# Designing a nanobody against Enterococcus pyridoxal kinase

The target is pyridoxal kinase from Enterococcus: MERKKEGGRMKKKVLTIGGSDPFAGGGIQTDLKTFENHQQFGLSILTSIVTSNEGQFEIHSLTHELLDQQLLSLDEVILAAIKIGLLTELDHIKQVKGFLEAHPTIPVIFDPVLVMKESNTLRNHALIEGFMTDLAPLATVMTPNLDEAEQLAKQSITNKETLTKAAKKLSQLSGGAVVIKGGSRLAGPDAIDCLAIGEKVTYFQRAKQTNQFENGAGCAFSASLAAQLADEVPLEQAVRQAKEYVYQGLQTGIEVAPNFGSFWHRSSI

The starting nanobody, numbered sequentially along its chain, is: QLQLVESGGGLVQAGGSMRLSCAASRNIIRYEVGWHRQAPGKQRELVAKILGITTDYADSVKGRFTISRDNTKNTVYLQMNSLKVEDTAVYYCAAARVGLTEAYWGQGTQVTVSS

Folding the sequences together gives this model.
């Protein structure tokens, strides 16, 4: 069937691989909403389910077999971009690697989420090594936050200079682009994000935000990049537009439950 | 960063054949790789590009030139057959990561087609 361009064009299909969050404070739920708000047809593959038990979030990984069955279901689907989110199992990293290798011409946005118990330092190191060995080399862009970037780059980040050094190092190691989301941790009135593409560096600054609707903002940022790269938007422009998308959603957030405020971008109809 | 080194250029008679090579300093599976050329006094133009198994060619070289890749050697080739004097140019290899617009360029290799 012939695809039509502009005016009658079909939405492109964008895949997210990650965890399910019943509060939609991140996870594939935020990703799918972000894809829809960017006029893309969102698809999802589930790696884990998050639950709340007496105020504590627990992560329940899907079996190796169930992840394979979902991946196989998409064998003949034409994808325009892939976002990788929460992965907590080493064998899931290998399975996703194989899937990405089967789609070598598609932009890959890797959000290297590190949400691990502090009591398992060896497992954390194994996940970090798997991320950098198996997934980073396949990514178009990685979107670590500042803490994730420190662990992946094995460097402290305390100022703009060390932020830049870490972004360049991660870009060199992956062979792709890196956006380190600085958030509010660095000193000064502005949040500073750093995009590195090899030695080329661009900074993005916006006043720090302090509000109750921050849940999902990081996932929305990387999902926005995936949706835009599916339309071949240049990465630097995609970053600017993703930051604006996140900023707007922080202004219109929603209290999902007592003390849980989430990012929410109100689409115009 | 990604380094590209072209080789295989030189002098060839019209109607002849020549193969150019572009050796990359790292794995190029996730890269779109292209050959460009610049004739004296002209703008640089795309000759051929490859992404995965998909190839695209300038109209002026279709049927005569073939781009191919060997990922195990991190190398991209341009096979040039039925060469014409107007194919005389410096040929450049360029590569961009899938999804990115920034390209890495080689130093170029001279191809001269004599009558």
């Amino acid at each position: 069937m012939e695809r039509k361009k502009e005016g009658g064009r079909m939405k492109k299909k964008v895949l997210t691989i990650g965890g399910s969050d019943p509060f939609a404070g991140g996870g594939i739920q935020t990703d799918l909403k972000t894809f829809e708000n960017h006029q893309q047809f969102g698809l999802s593959i589930l790696t884990s389910i998050v639950t709340s038990n007496e105020g504590q979030f627990e992560i329940h990984s899907l079996t190796h077999e169930l992840l394979d069955q979902q991946l196989l279901s998409l064998d003949e689907v034409i994808l325009a971009a892939i976002k990788i989110g929460l992965l907590t199992e080493l064998d899931h990293i290998k399975q996703v690697k194989g899937f990405l290798e089967a789609h070598p011409t598609i932009p890959v946005i890797f959000d290297p989420v590190l949400v691990m118990k502090e009591s398992n330092t060896l497992r954390n190191h194994a996940l970090i090594e798997g991320f950098m060995t198996d997934l980073a080399p396949l990514a178009t862009v990685m979107t670590p936050n500042l803490d994730e970037a420190e662990q992946l780059a094995k460097q402290s980040i305390t100022n703009k200079e060390t932020l830049t050094k870490a972004a360049k190092k991660l870009s060199q190691l992956s062979g792709g682009a890196v956006v380190i989301k600085g958030g509010s941790r660095l000193a000064g009135p502005d949040a500073i994000d750093c995009l590195a593409i090899g030695e080329k560096v661009t900074y993005f600054q916006r006043a720090k935000q302090t509000n109750q609707f921050e849940n999902g903002a990081g996932c929305a940022f990387s999902a926005s990049l995936a949706a835009q790269l599916a339309d071949e938007v240049p990465l630097e422009q995609a970053v600017r537009q993703a930051k604006e998308y996140v900023y707007q959603g922080l202004q219109t957030g929603i209290e999902v439950a007592p003390n849980f405020g989430s990012f929410w971008h109100r689409s115009s109809i | 960063q990604l380094q590209l080194v072209e080789s295989g250029g030189g002098l060839v008679q019209a109607g002849g054949s020549m193969r150019l090579s572009c050796a990359a300093s790292r794995n190029i599976i996730r890269y779109e790789v292209g050959w460009h050329r610049q004739a004296p006094g002209k703008q640089r133009e795309l000759v051929a590009k490859i992404l995965g198994i998909t190839t695209d060619y300038a109209d002026s070289v279709k049927g005569r030139f073939t781009i191919s890749r060997d990922n195990t050697k991190n190398t991209v080739y341009l096979q040039m057959n039925s060469l014409k004097v107007e194919d005389t140019a410096v040929y450049y290899c360029a590569a961009a990561r899938v999804g990115l617009t920034e390209a890495y360029w080689g130093q170029g290799t001279q191809v001269t087609v004599s009558s």

Every structure and every effect on binding described here is computed, not measured.

## 1. Tyr31Arg/Arg97Leu/Leu100Ile

What happens when Tyr31Arg/Arg97Leu/Leu100Ile alters the binder's CDR1 and CDR3 loops together? The design ranks far lower than the start, with no reliable placement on the target.

Originally, binder Tyr31 hydrogen-bonds to the target backbone at Gly175, and binder Arg97 does so at Pro137, Ala139 and Ser174. Binder Leu100 rests against target Thr140, Ala177 and Leu235. A leucine side chain cannot replace arginine's hydrogen bonds, but this comparison cannot single out a mutation.

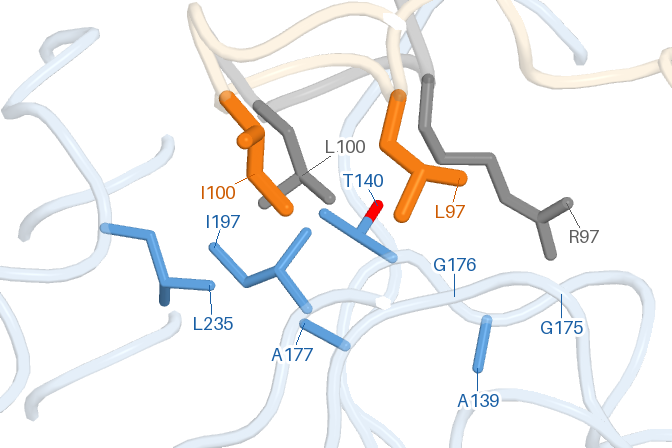
Arg97Leu/Leu100Ile near target Ala139, Thr140 and Leu235, with old side chains gray, new ones orange and target residues blue. Only one of the repeated predictions is pictured each time, with dashes for its possible hydrogen bonds; the text follows the consensus of the predictions, so the two can differ.

## 2. Arg26Ile/Ile29Tyr/Arg97Ser

How does Arg26Ile/Ile29Tyr/Arg97Ser fare? It ranks far lower than the start.

In the starting CDR1, Arg26 hydrogen-bonds to the backbone of target Gln172, and binder Ile29 grazes target Pro104. Isoleucine has no side-chain donor, and serine has little of arginine's reach, which may explain why no convincing complex emerges.

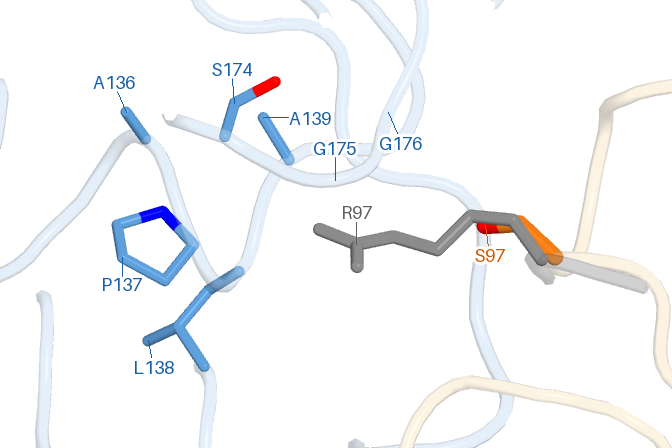
Arg97Ser, overlaid on the earlier pose, near target Pro137, Ala139 and Ser174.

## 3. Ile29Arg/Arg30Ser

What if Ile29Arg/Arg30Ser moves an arginine one step along CDR1? This ranks far lower than the start, and its position on the target is uncertain.

Binder Arg30 originally hydrogen-bonds to the backbone of target Leu100, His103, Ile106 and Leu138. Neighboring side chains often point different ways, so the relocated arginine may miss those partners.

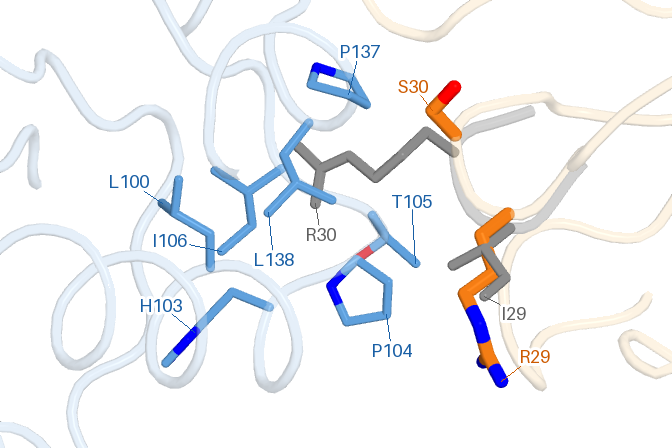
Ile29Arg/Arg30Ser, superimposed on the earlier pose, beside target His103, Pro104 and Leu138.

## 4. Ile29Phe/Gly52Arg

What does added bulk in CDR1 and CDR2, through Ile29Phe/Gly52Arg, do? The design ranks far lower, leaving the start as the running best.

Binder Ile29 and Gly52 only brush target Pro104 and Thr105, respectively. Larger residues might crowd this target loop, or CDR2 might need glycine's flexibility. Without a dependable model of the new complex, both remain guesses.

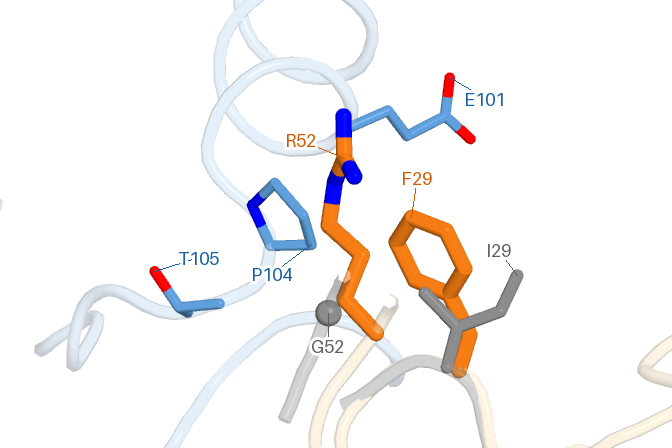
Ile29Phe/Gly52Arg with target Glu101, Pro104 and Thr105.

## 5. Arg30Asn/Arg97Lys

What comes of replacing arginines in CDR1 and CDR3 through Arg30Asn/Arg97Lys? The design ranks higher and becomes the running best.

Binder Lys97 keeps the hydrogen bonds to target Pro137, Ala139 and Ser174 and still lies along target Gly175 and Gly176. Binder Asn30 gives up the bonds to target Leu100, His103 and Ile106, keeps Leu138 and adds Pro137. Amine and amide groups both suit exposed backbone carbonyls, though either mutation could account for the gain.

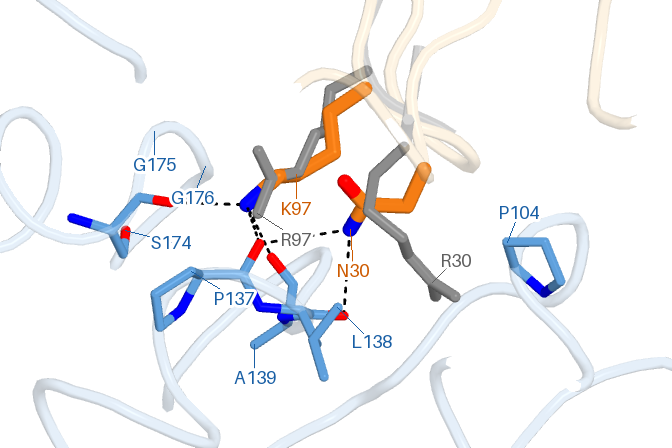
Arg30Asn/Arg97Lys beside target Pro137, Leu138, Ala139 and Ser174.

## 6. Arg26Asn/Ile29Thr/Leu100Gln

Where do the neutral polar residues of Arg26Asn/Ile29Thr/Leu100Gln take the design? It ranks far lower than design 5 and has no trustworthy pose.

In the running best, binder Arg26 bonds to the backbone of target Gln172, Leu173 and Ser174 at a helix end. Binder Leu100 nestles against target Thr140, Gly176, Ala177 and Leu235. Asparagine may be too short for the first site, and glutamine too polar for the second.

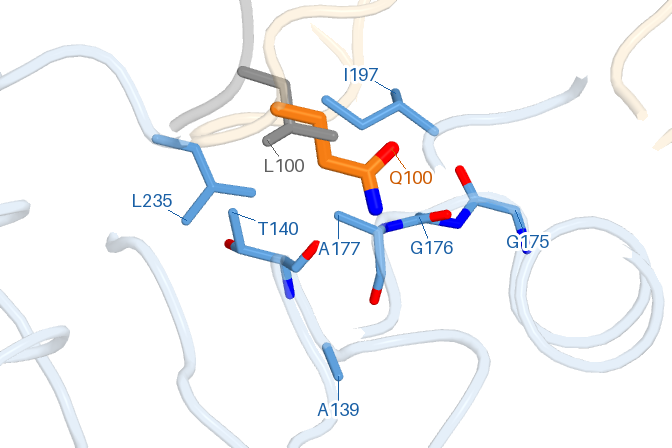
Leu100Gln, placed on the earlier pose, among target Thr140, Ala177 and Leu235.

## 7. Arg26Tyr/Asn30Glu

How does the binder respond to Arg26Tyr/Asn30Glu in CDR1? It ranks far lower than design 5, with no clear placement.

Tyrosine removes the charged donor facing the target's helix end. Glutamate, unlike asparagine, cannot normally donate to the carbonyls of target Pro137 and Leu138. Either loss could plausibly unsettle the loop.

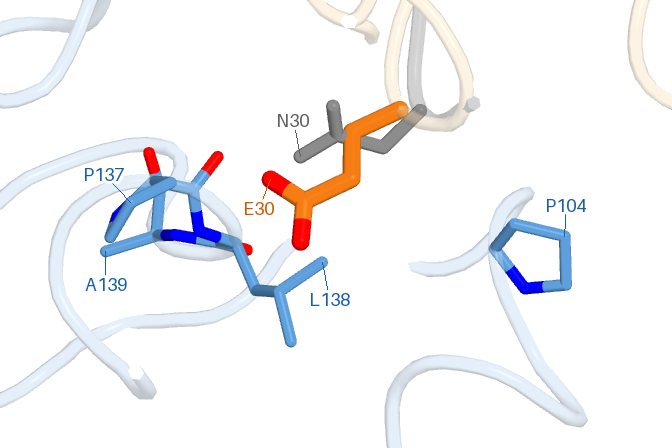
Asn30Glu, overlaid on the earlier pose, near target Pro104, Pro137 and Leu138.

## 8. Asn30Arg/Lys97Leu

What if Asn30Arg/Lys97Leu restores a CDR1 arginine and makes position 97 nonpolar? The design ranks about level with design 5, which remains the running best.

Binder Leu97 only skims the target, without lysine's hydrogen bonds, and binder Arg26 and Tyr31 also lose bonds. Perhaps in compensation, binder Arg30 presses against target Pro104 and Leu138, and binder Thr101 meets target Pro234.

A donor at 97 is therefore not always required. Design 1 differs from this one only by Tyr31Arg/Leu100Ile, which implicates that pair in its fall.

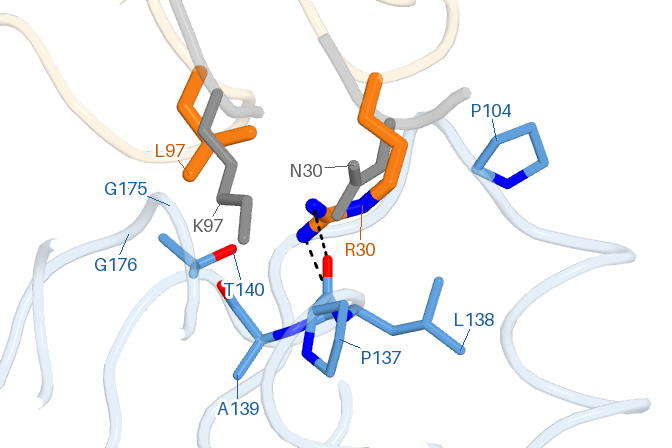
Asn30Arg/Lys97Leu with target Pro104, Leu138 and Gly175.

## 9. Asp56Lys/Ala96Arg/Thr101Glu

What follows when Asp56Lys/Ala96Arg/Thr101Glu changes charges in CDR2 and CDR3? The design ranks higher than design 5, and all three mutations carry forward.

None of the old residues touches the target consistently. Now binder Glu101 lies against target Pro234, probably through its methylene groups, while binder Lys56 and Arg96 still lack steady contacts. Binder Leu100 loses target Ala177, and binder Glu102 loses target Ile197. These contacts do not clearly explain the gain.

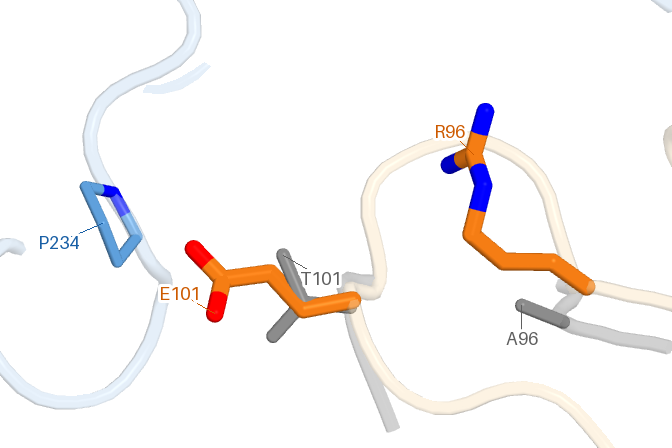
Ala96Arg/Thr101Glu shown with target Pro234.

## 10. Leu51Asp/Ile53Thr

How does a more polar CDR2, made by Leu51Asp/Ile53Thr, compare? Ranking higher than design 9, it takes over as the running best.

Binder Asp51 sits against target Thr105, as leucine does, and binder position 53 has no lasting contact before or after. Polar side chains may suit a partly exposed edge, but the contacts themselves offer no explanation.

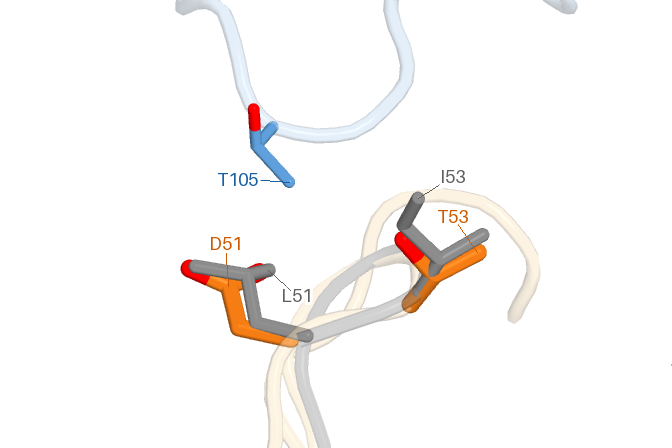
Leu51Asp/Ile53Thr shown with target Thr105.

## 11. Ile29Gly/Lys97Leu

What is the effect of Ile29Gly/Lys97Leu? The design ranks far lower than design 10 and cannot be placed reliably.

Binder Ile29 now leans on target Glu101, and glycine removes that side chain while loosening CDR1. Leucine again forfeits lysine's hydrogen bonds. Since design 8 tolerates Leu97 alongside Ile29 and Arg30, its cost may depend on support from CDR1.

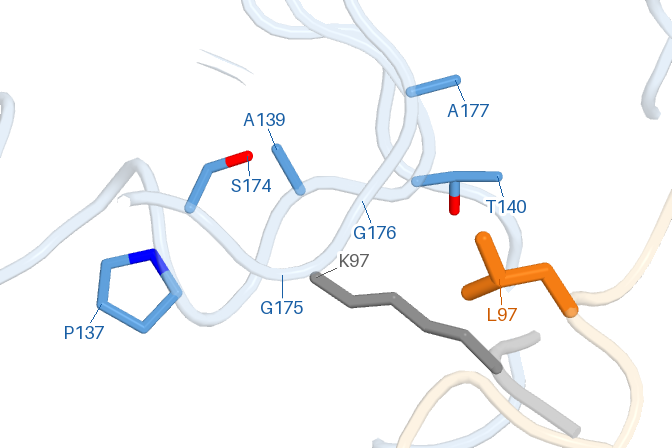
Lys97Leu near target Pro137, Ala139 and Ser174.

## 12. Asn30Ile/Leu100Thr

What if Asn30Ile/Leu100Thr makes CDR1 greasier and CDR3 more polar? This ranks far lower than the running best.

The nanobody adopts a different pose. Binder Ile30 touches target Gly176 and Ile197, whereas asparagine bonds to target Pro137 and Leu138. Binder Thr100 leaves the patch around target Leu235 and just grazes target Gly198. Losing a polar and a hydrophobic anchor together probably permits the shift.

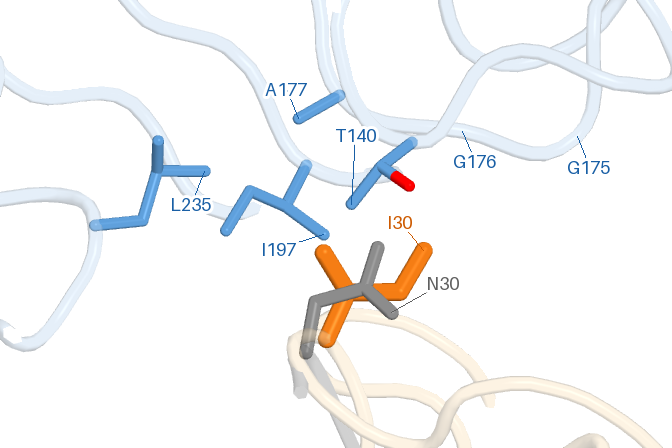
Asn30Ile near target Gly176 and Ile197, with the old binder superimposed on the new pose.

## 13. Tyr31Thr/Asp51Asn/Lys97Phe

How does Tyr31Thr/Asp51Asn/Lys97Phe, with a mutation in each CDR, turn out? It ranks far lower than design 10, and its pose is unresolved.

Threonine is probably too short to reproduce tyrosine's bond to target Gly175, and phenylalanine offers no donor to the backbone that lysine engages. Asp51Asn, beside target Thr105, preserves shape, but its own effect is unknown.

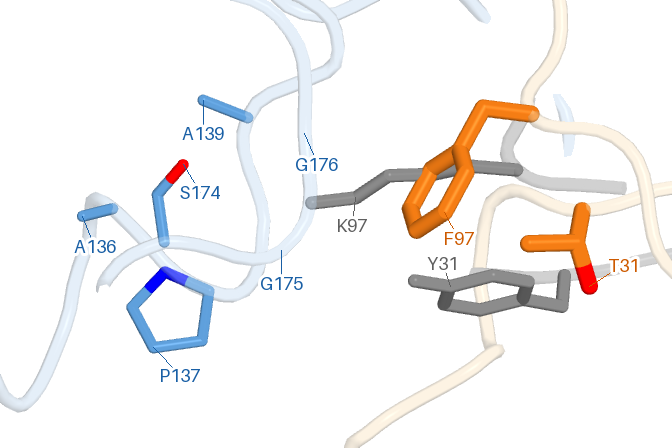
Tyr31Thr/Lys97Phe beside target Pro137, Ser174 and Gly175.

## 14. Tyr31Arg/Gly52Asp/Val98Trp

Where does Tyr31Arg/Gly52Asp/Val98Trp rank? Far lower than the running best, with no credible arrangement of the complex.

Binder Val98 fits against target Thr105, Ile106 and Pro107 while its backbone hydrogen-bonds to target Thr140. Tryptophan may be too large to preserve that fit. However, the mutations at binder Tyr31 and Gly52 could matter as much.

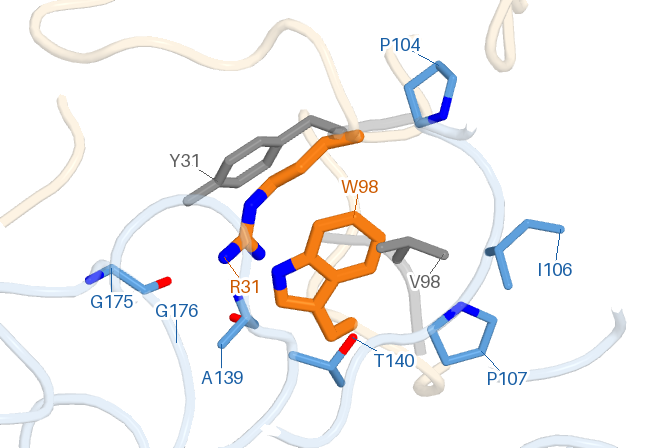
Tyr31Arg/Val98Trp, set on the earlier pose, near target Ile106, Pro107, Thr140 and Gly175.

## 15. Leu100Phe/Glu101Leu/Glu102Asp

What results from rewriting part of CDR3 with Leu100Phe/Glu101Leu/Glu102Asp? Against design 10, it ranks far lower.

Binder Phe100 gains target Ala177 and Ile197 but loses Leu235, and binder Leu101 still meets target Pro234. Shortening binder Glu102 removes its salt bridge to target Lys200, suggesting that reach matters as well as charge. These losses may outweigh the new contacts, which include a bond from binder Lys97 to target Gly175.

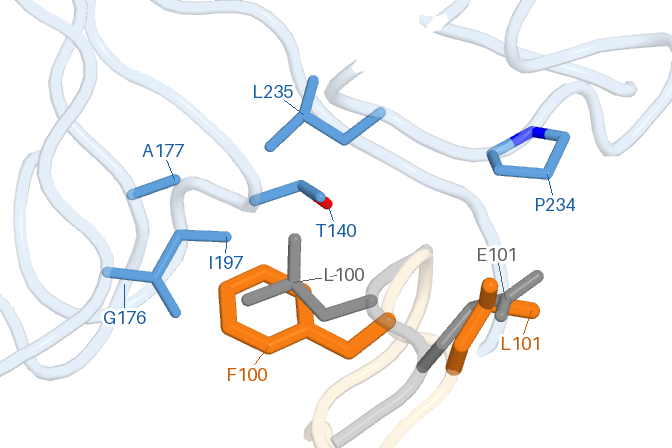
Leu100Phe/Glu101Leu among target Ala177, Ile197, Pro234 and Leu235.

## 16. Arg26Gln/Lys97Phe

What happens when Arg26Gln/Lys97Phe removes positive charge from CDR1 and CDR3? The design ranks far lower than the running best and finds no well-defined pose.

Both original side chains bond to the target backbone around Ser174. The carboxyl end of a helix generally welcomes positive donors, so neutralizing both may undermine this site.

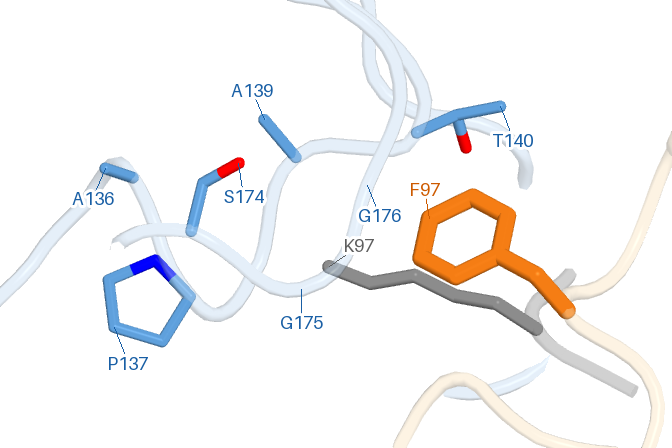
Lys97Phe, overlaid on the earlier pose, near target Pro137, Ala139 and Ser174.

## What this target wants

The overall best is design 10, which carries Arg30Asn/Leu51Asp/Ile53Thr/Asp56Lys/Ala96Arg/Arg97Lys/Thr101Glu and ranks far higher than the start.

Its sequence is: QLQLVESGGGLVQAGGSMRLSCAASRNIINYEVGWHRQAPGKQRELVAKIDGTTTKYADSVKGRFTISRDNTKNTVYLQMNSLKVEDTAVYYCAARKVGLEEAYWGQGTQVTVSS

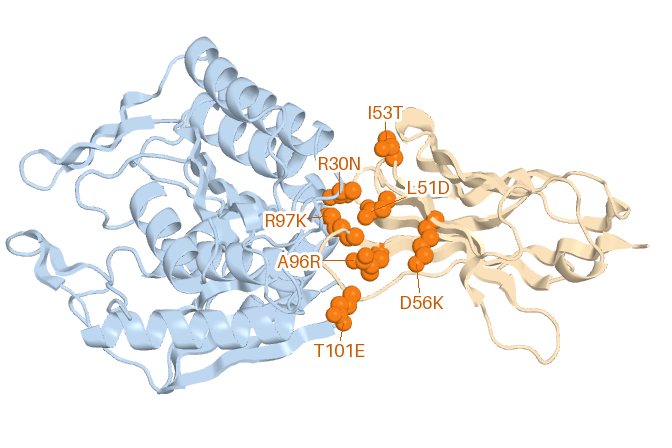
The final complex, with the target pale blue, the binder pale orange and side chains that differ from the start as orange spheres.

The predictions favor hydrogen-bond donors facing exposed target backbone. Binder Arg26 reaches the helix end at target Gln172 to Ser174, binder Asn30 meets target Pro137 and Leu138, and binder Tyr31 meets target Gly175. Binder Lys97 bridges target Pro137, Ala139 and Ser174, although leucine is tolerated there in one design with Arg30.

They also favor modest aliphatic side chains in CDR3, with binder Val98 against target Thr105 to Pro107 and binder Leu100 against target Leu235. Binder position 102 appears to need an acid long enough to reach target Lys200. At the edges, the binder's polar Asp51 and Glu101 are accepted, and its Ile29 is best retained.

The predictions discourage stripping several donors at once, adding bulk at binder positions 52 and 98, or making binder position 100 polar. Because these mutations come in combinations, each preference remains an inference.